# Engineering an antibody Fv against a MerR family regulator

The target is a MerR family DNA-binding transcriptional regulator from the Terrabacteria group.

Target sequence: MSELSGVGPQTLRLYERRGLLTPARTSGGTRRYSAADLDKLRRITALIGDGINLTGIGAILSLETENAILAARIAQLSETAGDTPPEVTPETVQPSSLV

Starting binder, with VH and VL each numbered sequentially: VH: EVQLVESGGGLVQPGGSLRLSCAASGFSYIIPKENWVRQAPGKGLEWVGQIQDIANSYTTHYAESVKGRFTISRDDSKNSLYLQMNSLKTEDTAVYYCARFDFDVDGTELYWGQGTTVTVSS VL: DIVMTQTPLSLSVTPGQPASISCKSSQSLDEDDTNLDMNWVLQKPGQSPQRLIYELSKRDSGVPDRFSGSGSGTDFTLKISRVEAEDVGVYYCMQDDYTLTFGQGTKLEIK

Computed backbone of the complex, before any changes:
């Protein structure tokens, strides 16, 4: 795992201590990095390459996560709005349950 | 000024439930890990559990002694951390502290609240 | 799970004299043996805990330079170069790898 994405083990531990990565653990306590962790690591590396410090990267990752959640919600609402009944009053489309 | 204030402690019978709250103020940055720590009367500090931020899917971890009985949650819009305690036992009697890491450039700052007392007895 | 073992559990010190508290972990605190997960926490009488040392040897804000942390392998030490009356309380070593684990505490008293 430490050689994945060209990032050394000390750097991975730094990211973890800064809350940027949270790998799962085996029953023996060994870190296991998921595909999502690898994607996040690639994003962190790109942001470092843009000259952003680790505090800023943490804030960006949080905002990006929230934005993705909101975007997915908007897309879901737009799909239900494609079957829109006649307008009656300005009532919001109810959030649909995710399948 | 950074502050953490716990509330919701009290006297409860074994098998009962309580919900603790930790309200934060003066924080301006995303907190990667928020923790509950307890201290039984005359004993040392014991970690209870933690919850991570939205970028880490609010992942939770618990001490073995509380798994399945306690649930940690957070509401970032209210800057609040919660501990739902179910199936309480006398050994859960303690002062409960919230402990929050505030991530910054040079490392992490660790803040503690004043604690709230939970007493589980018949 | 990691176990943190402190010695001594109680320490009585003449003001102005040094003090030393040992902490042993049951295993290395990280995969690279960097020991950056070692912390020291003080709980003064009637107060909430406060962290003194983080990342093995870094002092938290406002912590006097008479406090120092060190260690290697699984053996860690907190030193107070000159104990003052305000230093009374219970000292805990704490690891913060993916969870938190505390030692049992060392009570420091003034002789």
């Amino acid at each position: 795992m430490s050689e994945l994405s060209g990032v050394g083990p000390q750097t991975l531990r730094l990211y973890e201590r800064r809350g940027l990565l949270t790998p799962a653990r085996t029953s023996g306590g060994t870190r296991r990095y998921s595909a999502a962790d690898l994607d996040k690591l690639r994003r962190i590396t790109a942001l470092i390459g843009d000259g952003i410090n680790l505090t800023g990267i943490g804030a960006i990752l949080s905002l990006e996560t929230e934005n993705a959640i909101l975007a997915a919600r908007i897309a879901q609402l737009s799909e239900t709005a494609g079957d829109t009944p006649p307008e009656v009053t300005p009532e919001t489309v109810q959030p649909s349950s995710l399948v | 000024e950074v502050q953490l204030v716990e509330s919701g402690g009290g006297l409860v019978q074994p098998g009962g439930s309580l919900r603790l709250s930790c309200a934060a103020s003066g924080f301006s940055y995303i907190i990667p890990k928020e923790n509950w720590v307890r201290q039984a009367p005359g004993k040392g500090l014991e970690w209870v559990g933690q919850i991570q931020d939205i970028a880490n899917s609010y992942t939770t971890h618990y001490a073995e002694s509380v798994k399945g009985r306690f649930t940690i949650s957070r509401d970032d819009s209210k800057n609040s951390l919660y501990l739902q305690m179910n199936s309480l036992k006398t050994e859960d009697t303690a002062v409960y502290y919230c402990a929050r890491f505030d991530f910054d450039v040079d490392g992490t700052e660790l803040y503690w609240g004043q604690g709230t007392t939970v007493t589980v007895s018949s | 799970d990691i176990v943190m073992t402190q010695t001594p559990l109680s320490l009585s010190v003449t003001p102005g004299q040094p003090a030393s508290i040992s902490c042993k972990s049951s295993q290395s605190l990280d995969e690279d043996d960097t020991n950056l997960d070692m912390n020291w926490v003080l709980q003064k009488p009637g107060q909430s805990p406060q962290r003194l040392i983080y990342e093995l040897s870094k002092r938290d804000s406002g912590v006097p330079d008479r406090f120092s942390g060190s260690g290697s392998g699984t053996d860690f030490t907190l030193k107070i170069s000159r104990v003052e009356a305000e230093d009374v309380g219970v000292y805990y070593c704490m690891q913060d790898d993916y969870t938190l684990t505390f030692g049992q505490g060392t009570k420091l008293e003034i002789k």

All structures and binding outcomes here are computed predictions, not measurements.

## CDR-H3, CDR-H2 and the VL loops

Design 1. Should the binder carry D to R at VH position 104 and L to F at VL position 29, its predicted affinity holds steady. VH D104 only grazes target R18 and T55, whereas the arginine makes a backbone hydrogen bond to target R18. VL position 29 goes from no stable contact to brushing target R31, while some VH packing is lost. The starting binder remains the template, the best design so far, on which the next is built.

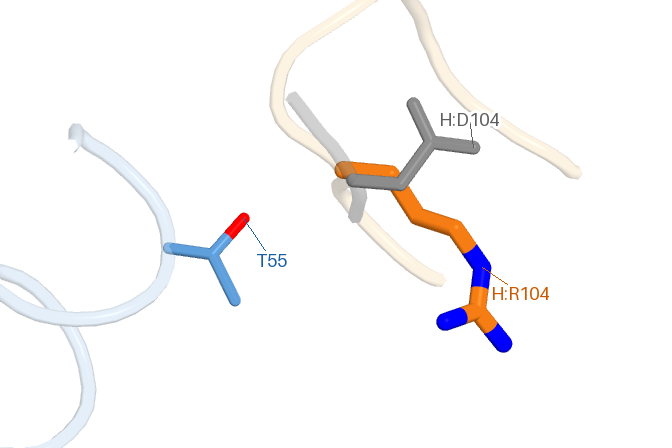
D to R at VH position 104 near target T55, with the old side chain gray, the new one orange and the target's residues blue. Here and below, any dashes link polar atoms that lie close in one sampled model; the discussion ignores those that don't recur across predictions.

Design 2 changes A to E at VH position 55, V to T at VH 105, D to T at VH 106 and D to Q at VL 97. The predicted effect on binding is severely detrimental. In the template, VH A55 lies against target L61, VH V105 and D106 meet target R18, and VL D97 forms salt bridges with target R13, R25 and R31. The mutant cannot be placed reliably on the target. Losing the charge of VL D97 is a plausible cause, but no mutation can be singled out. The template stays.

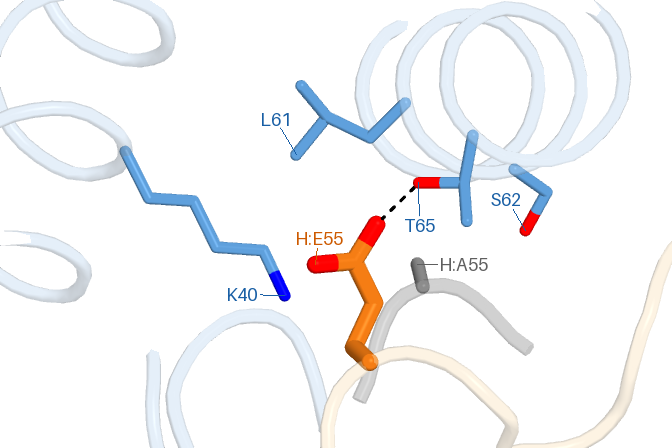
A to E at VH position 55, with target K40, L61, S62 and T65.

Design 3. Changing A to N at VH position 55 and N to T at VH 56 leaves the modelled hold about as it was. VH N55 hydrogen-bonds to target S62 and T65, replacing alanine's contacts with target K40 and L61. VH T56 still rests on target T22 but lacks asparagine's hydrogen bonds to target G19, T22 and K40. Gains and losses may cancel, and neither mutation is kept.

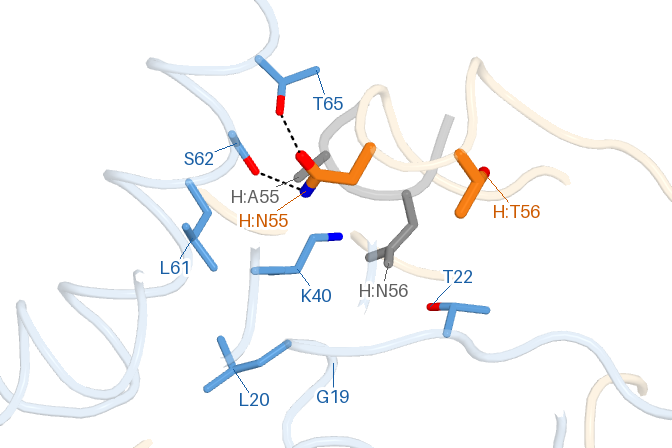
A to N at VH position 55 and N to T at VH 56, with target G19, T22, K40, S62 and T65.

## CDR-L1 and other loops along the interface

Design 4. For D to Y at VL position 32, the prediction is an improvement. The aspartate touches target Q10; the tyrosine lies against target P9, R13 and R31 and hydrogen-bonds to target Y33. An aromatic ring suits proline and the flat faces of arginines, while its hydroxyl offers a polar partner, which probably explains the gain. VL D30 also acquires a salt bridge to target R31. This becomes the template.

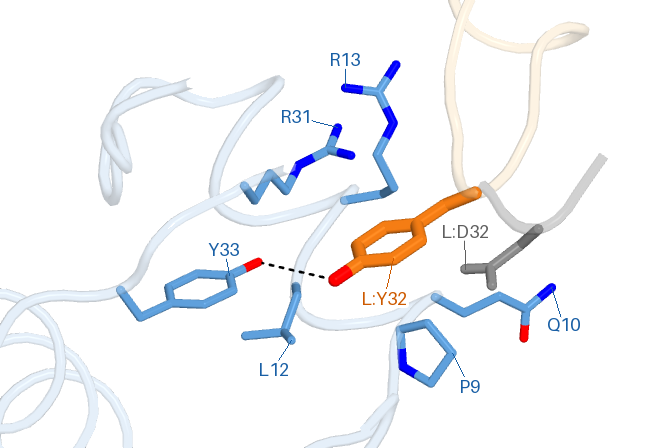
D to Y at VL position 32, with target P9, Q10, R13, R31 and Y33.

Design 5. Should the binder carry Y to E at VL position 32, its affinity is expected to fall. Glutamate merely skims target P9 and Q10, giving up the tyrosine's contacts, and VL D30 loses its salt bridges to target R13 and R31. Even beside arginines, this position appears to prefer a ring to an acid. Tyrosine stays.

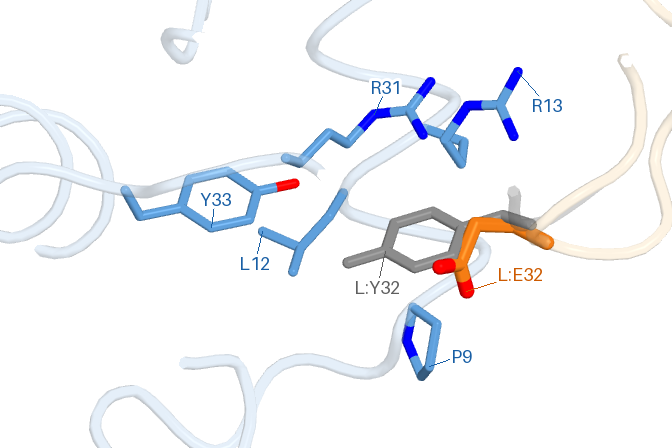
Y to E at VL position 32, with target P9, R13, R31 and Y33.

Design 6. The effect of I to L at VH position 31 on computed binding is neutral. Isoleucine has no lasting contact here, while leucine reaches target G58. This added packing seems to matter little, and the template is unchanged.

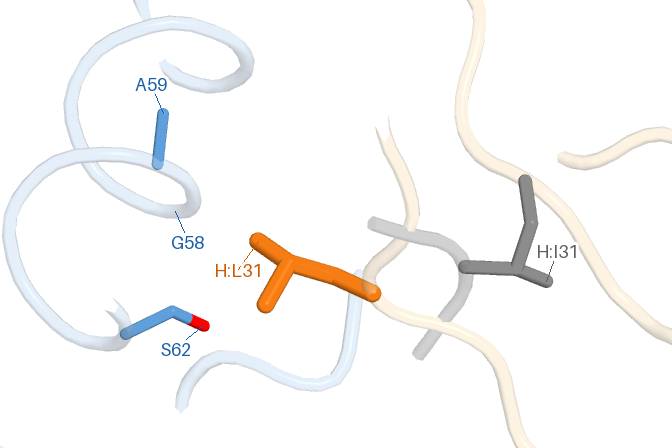
I to L at VH position 31, with target G58, A59 and S62.

Design 7 changes D to L at VH position 104, G to L at VH 107, Y to M at VL 32 and Y to P at VL 98. Together they leave the predicted hold looser. VL M32 preserves the tyrosine's packing but not its hydrogen bond to target Y33. VL P98 loses contact with target R25. VH L104 lacks the backbone hydrogen bond that this template's aspartate makes to target R18, which VH position 107 only grazes either way. Any of these losses could contribute, and the set is discarded.

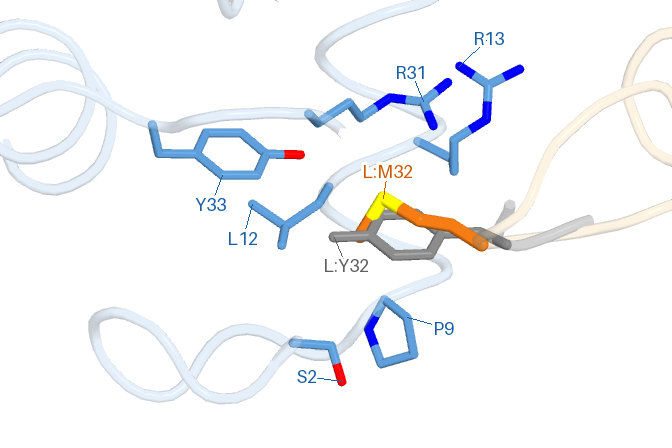
Y to M at VL position 32, with target P9, R13, R31 and Y33.

Design 8. For D to F at VL position 33, the computed result is a setback. The aspartate hardly reaches target R13, whereas phenylalanine settles against target P9, R13 and R31, the patch VL Y32 uses in the template. The binder shifts, gaining some contacts but losing CDR-H2 packing on target T22 and a backbone hydrogen bond to target K40. A local gain apparently costs more elsewhere, and the template stands.

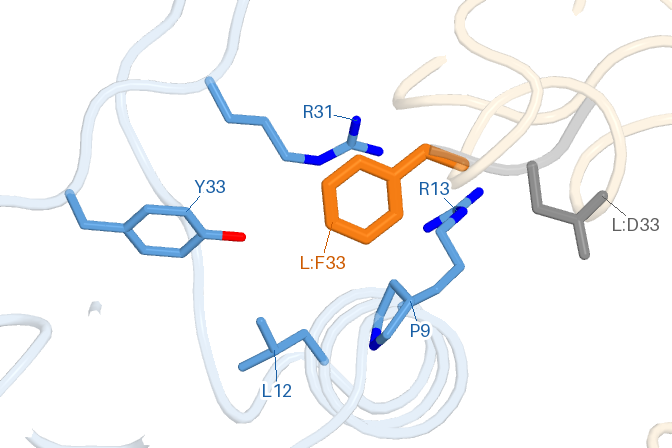
D to F at VL position 33, with target P9, R13, R31 and Y33.

## CDR-H2 and the CDR1 loops

Design 9. Should the binder carry A to V at VH position 55, its predicted affinity rises. Valine keeps alanine's backbone hydrogen bond to target K40 and its contact with target L61, and adds packing against target K40 and S62. The small branched side chain probably fills space between these helical residues. Next door, VH I54 gains contact with target T65. The mutation is carried forward.

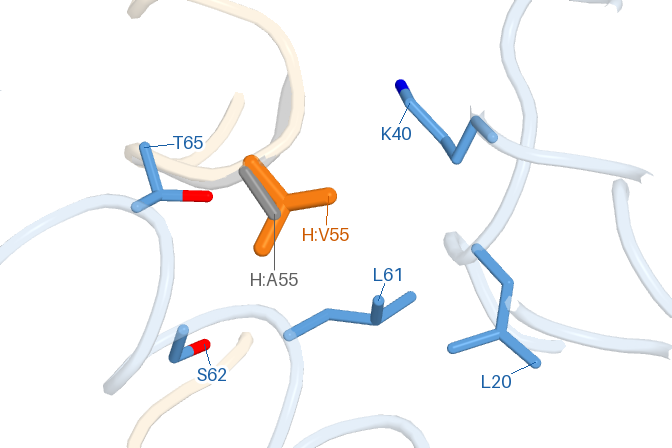
A to V at VH position 55, with target K40, L61, S62 and T65.

Design 10. The modelled effect of I to N at VH position 31 is neutral. In this template isoleucine touches target G58, and asparagine lets that contact go. As in design 6, the contact seems dispensable. The template keeps isoleucine.

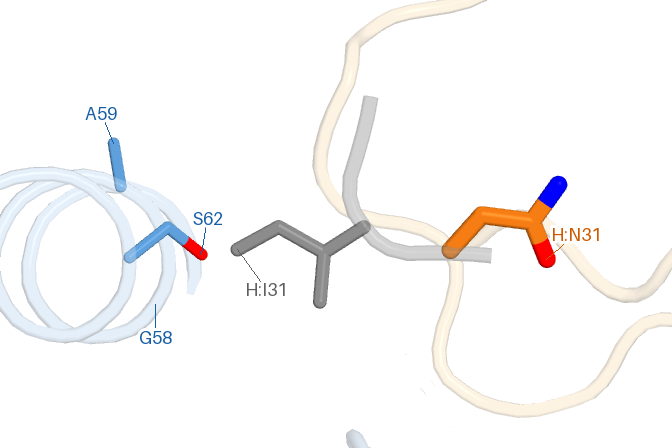
I to N at VH position 31, with target G58, A59 and S62.

Design 11. On the current template, D to F at VL position 33 leaves the predicted hold looser. The aspartate has no stable contact, and this time the ring meets target Q10. Neighboring VL E31 loses its salt bridge and hydrogen bond to target R31. The details differ from design 8, but both suggest that a ring here disturbs other contacts. It is not kept.

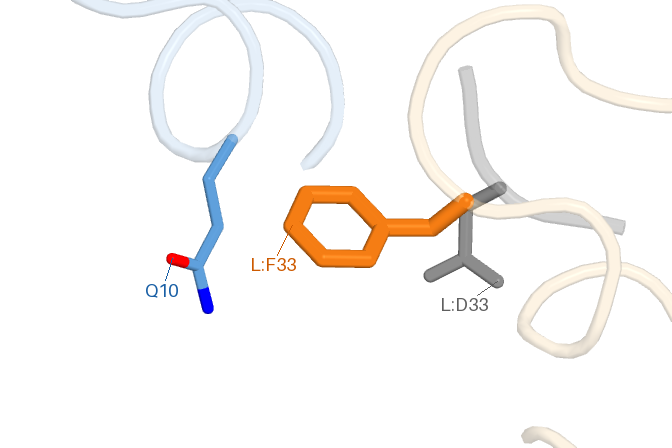
D to F at VL position 33, with target Q10.

Design 12. For D to N at VH position 53 with G to I at VH 107, the prediction is an improvement. VH D53 only brushes target G19, whereas asparagine hydrogen-bonds to its backbone. An amide can donate to a backbone carbonyl, which a charged carboxylate cannot. VH position 107 goes from grazing target R18 to no lasting contact. The new bond is an attractive explanation, but the mutations are not tested separately. Both enter the template.

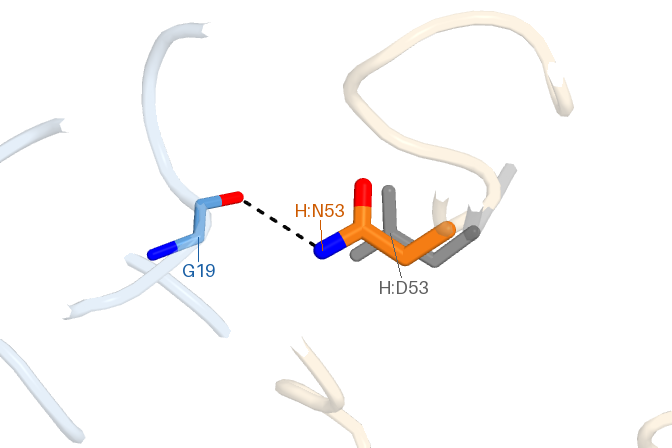
D to N at VH position 53, with target G19.

## The loops facing target R17 to T22

Design 13. Should the binder carry Y to S at VH position 29 and L to E at VL 36, its computed affinity stays about level. Serine gives up the tyrosine's packing on target A59 and S62. Glutamate retains a backbone hydrogen bond to target R17 but loses leucine's packing on target R13 and R17. The contacts do not explain why these losses are tolerated. Neither mutation is adopted.

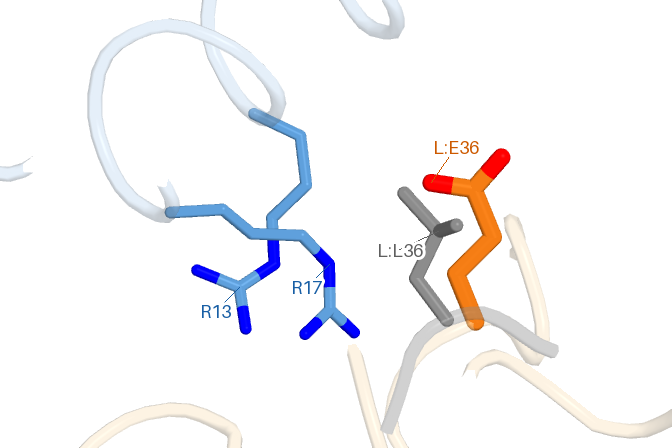
L to E at VL position 36, with target R13 and R17.

Design 14. The effect of N to Y at VH position 56 on predicted binding is detrimental. Asparagine hydrogen-bonds to target G19, T22 and K40. Tyrosine keeps a bond to the backbone of target T22 and reaches target L21 and D37, but drops the other bonds. VH N53 and V55 also lose their hydrogen bonds, suggesting that the ring is too bulky for this polar network. Asparagine stays.

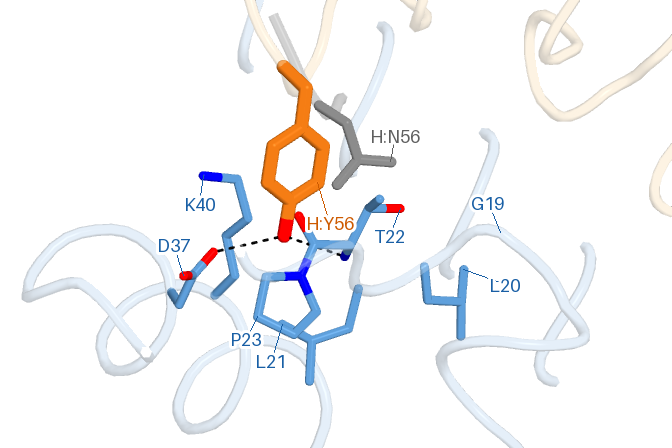
N to Y at VH position 56, with target G19, L21, T22, D37 and K40.

Design 15 changes, all in VH, I to L at position 31, K to R at 33, F to Y at 103 and V to D at 105. Together they leave the modelled hold tighter. VH L31 gains contact with target G58, while VH position 33 still has no stable partner. VH Y103 keeps phenylalanine's packing on target R18 but not R17, and VH D105 loses valine's backbone hydrogen bond to target R18. These contacts do not explain the gain, and the leucine alone is neutral in design 6. The whole set is kept.

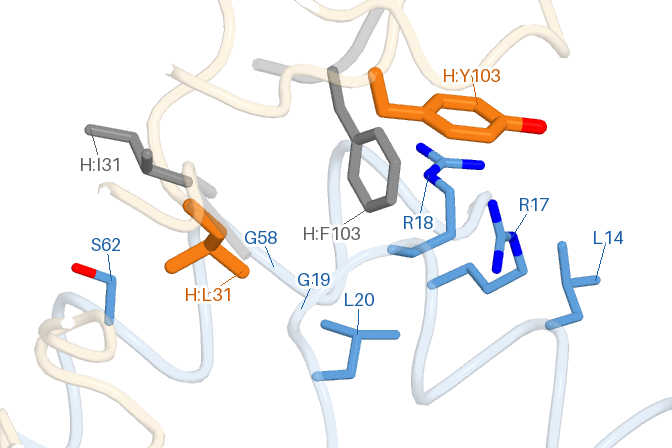
F to Y at VH position 103 and I to L at VH 31, with target R17, R18, G58 and S62.

## The whole interface

Design 15 is the best overall, with a confidently modelled interface and far better predicted binding than the start. It combines its own mutations with VL Y32 and VH N53, V55 and I107.

Final sequence: VH: EVQLVESGGGLVQPGGSLRLSCAASGFSYILPRENWVRQAPGKGLEWVGQIQNIVNSYTTHYAESVKGRFTISRDDSKNSLYLQMNSLKTEDTAVYYCARFDYDDDITELYWGQGTTVTVSS VL: DIVMTQTPLSLSVTPGQPASISCKSSQSLDEYDTNLDMNWVLQKPGQSPQRLIYELSKRDSGVPDRFSGSGSGTDFTLKISRVEAEDVGVYYCMQDDYTLTFGQGTKLEIK

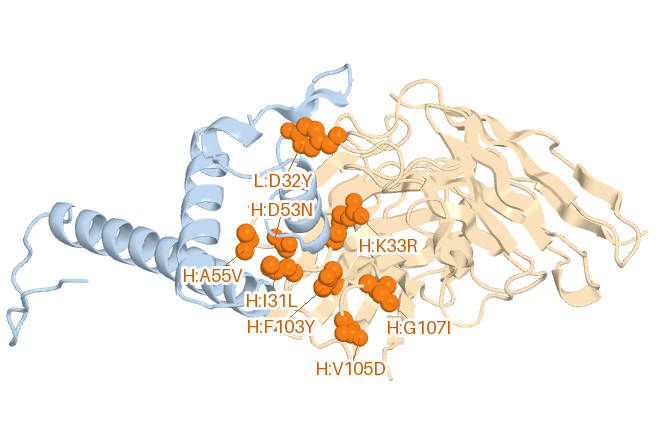
The final complex, with the target pale blue, the binder pale orange and side chains that differ from the start as orange spheres.

In VL, the predictions favor an acidic surface: D30, E31, D37, E55, D96 and D97 pair with the cluster of target R13, R17, R25 and R31. Amid these acids, they favor tyrosine at VL 32, packed against target P9, L12, R13 and R31 and hydrogen-bonded to target Y33.

In VH, they favor a compact hydrophobic valine at 55, beside I54 on the target helix spanning L61 to E66. Asparagines at VH 53 and 56 supply hydrogen bonds to the target loop from G19 to T22, although threonine at VH 56 is tolerated alongside asparagine at VH 55.

The predictions disfavor acids at VL 32, phenylalanine at VL 33 and tyrosine at VH 56. Replacing VL D97 or Y98 also calls for caution, though that evidence comes only from combined mutations.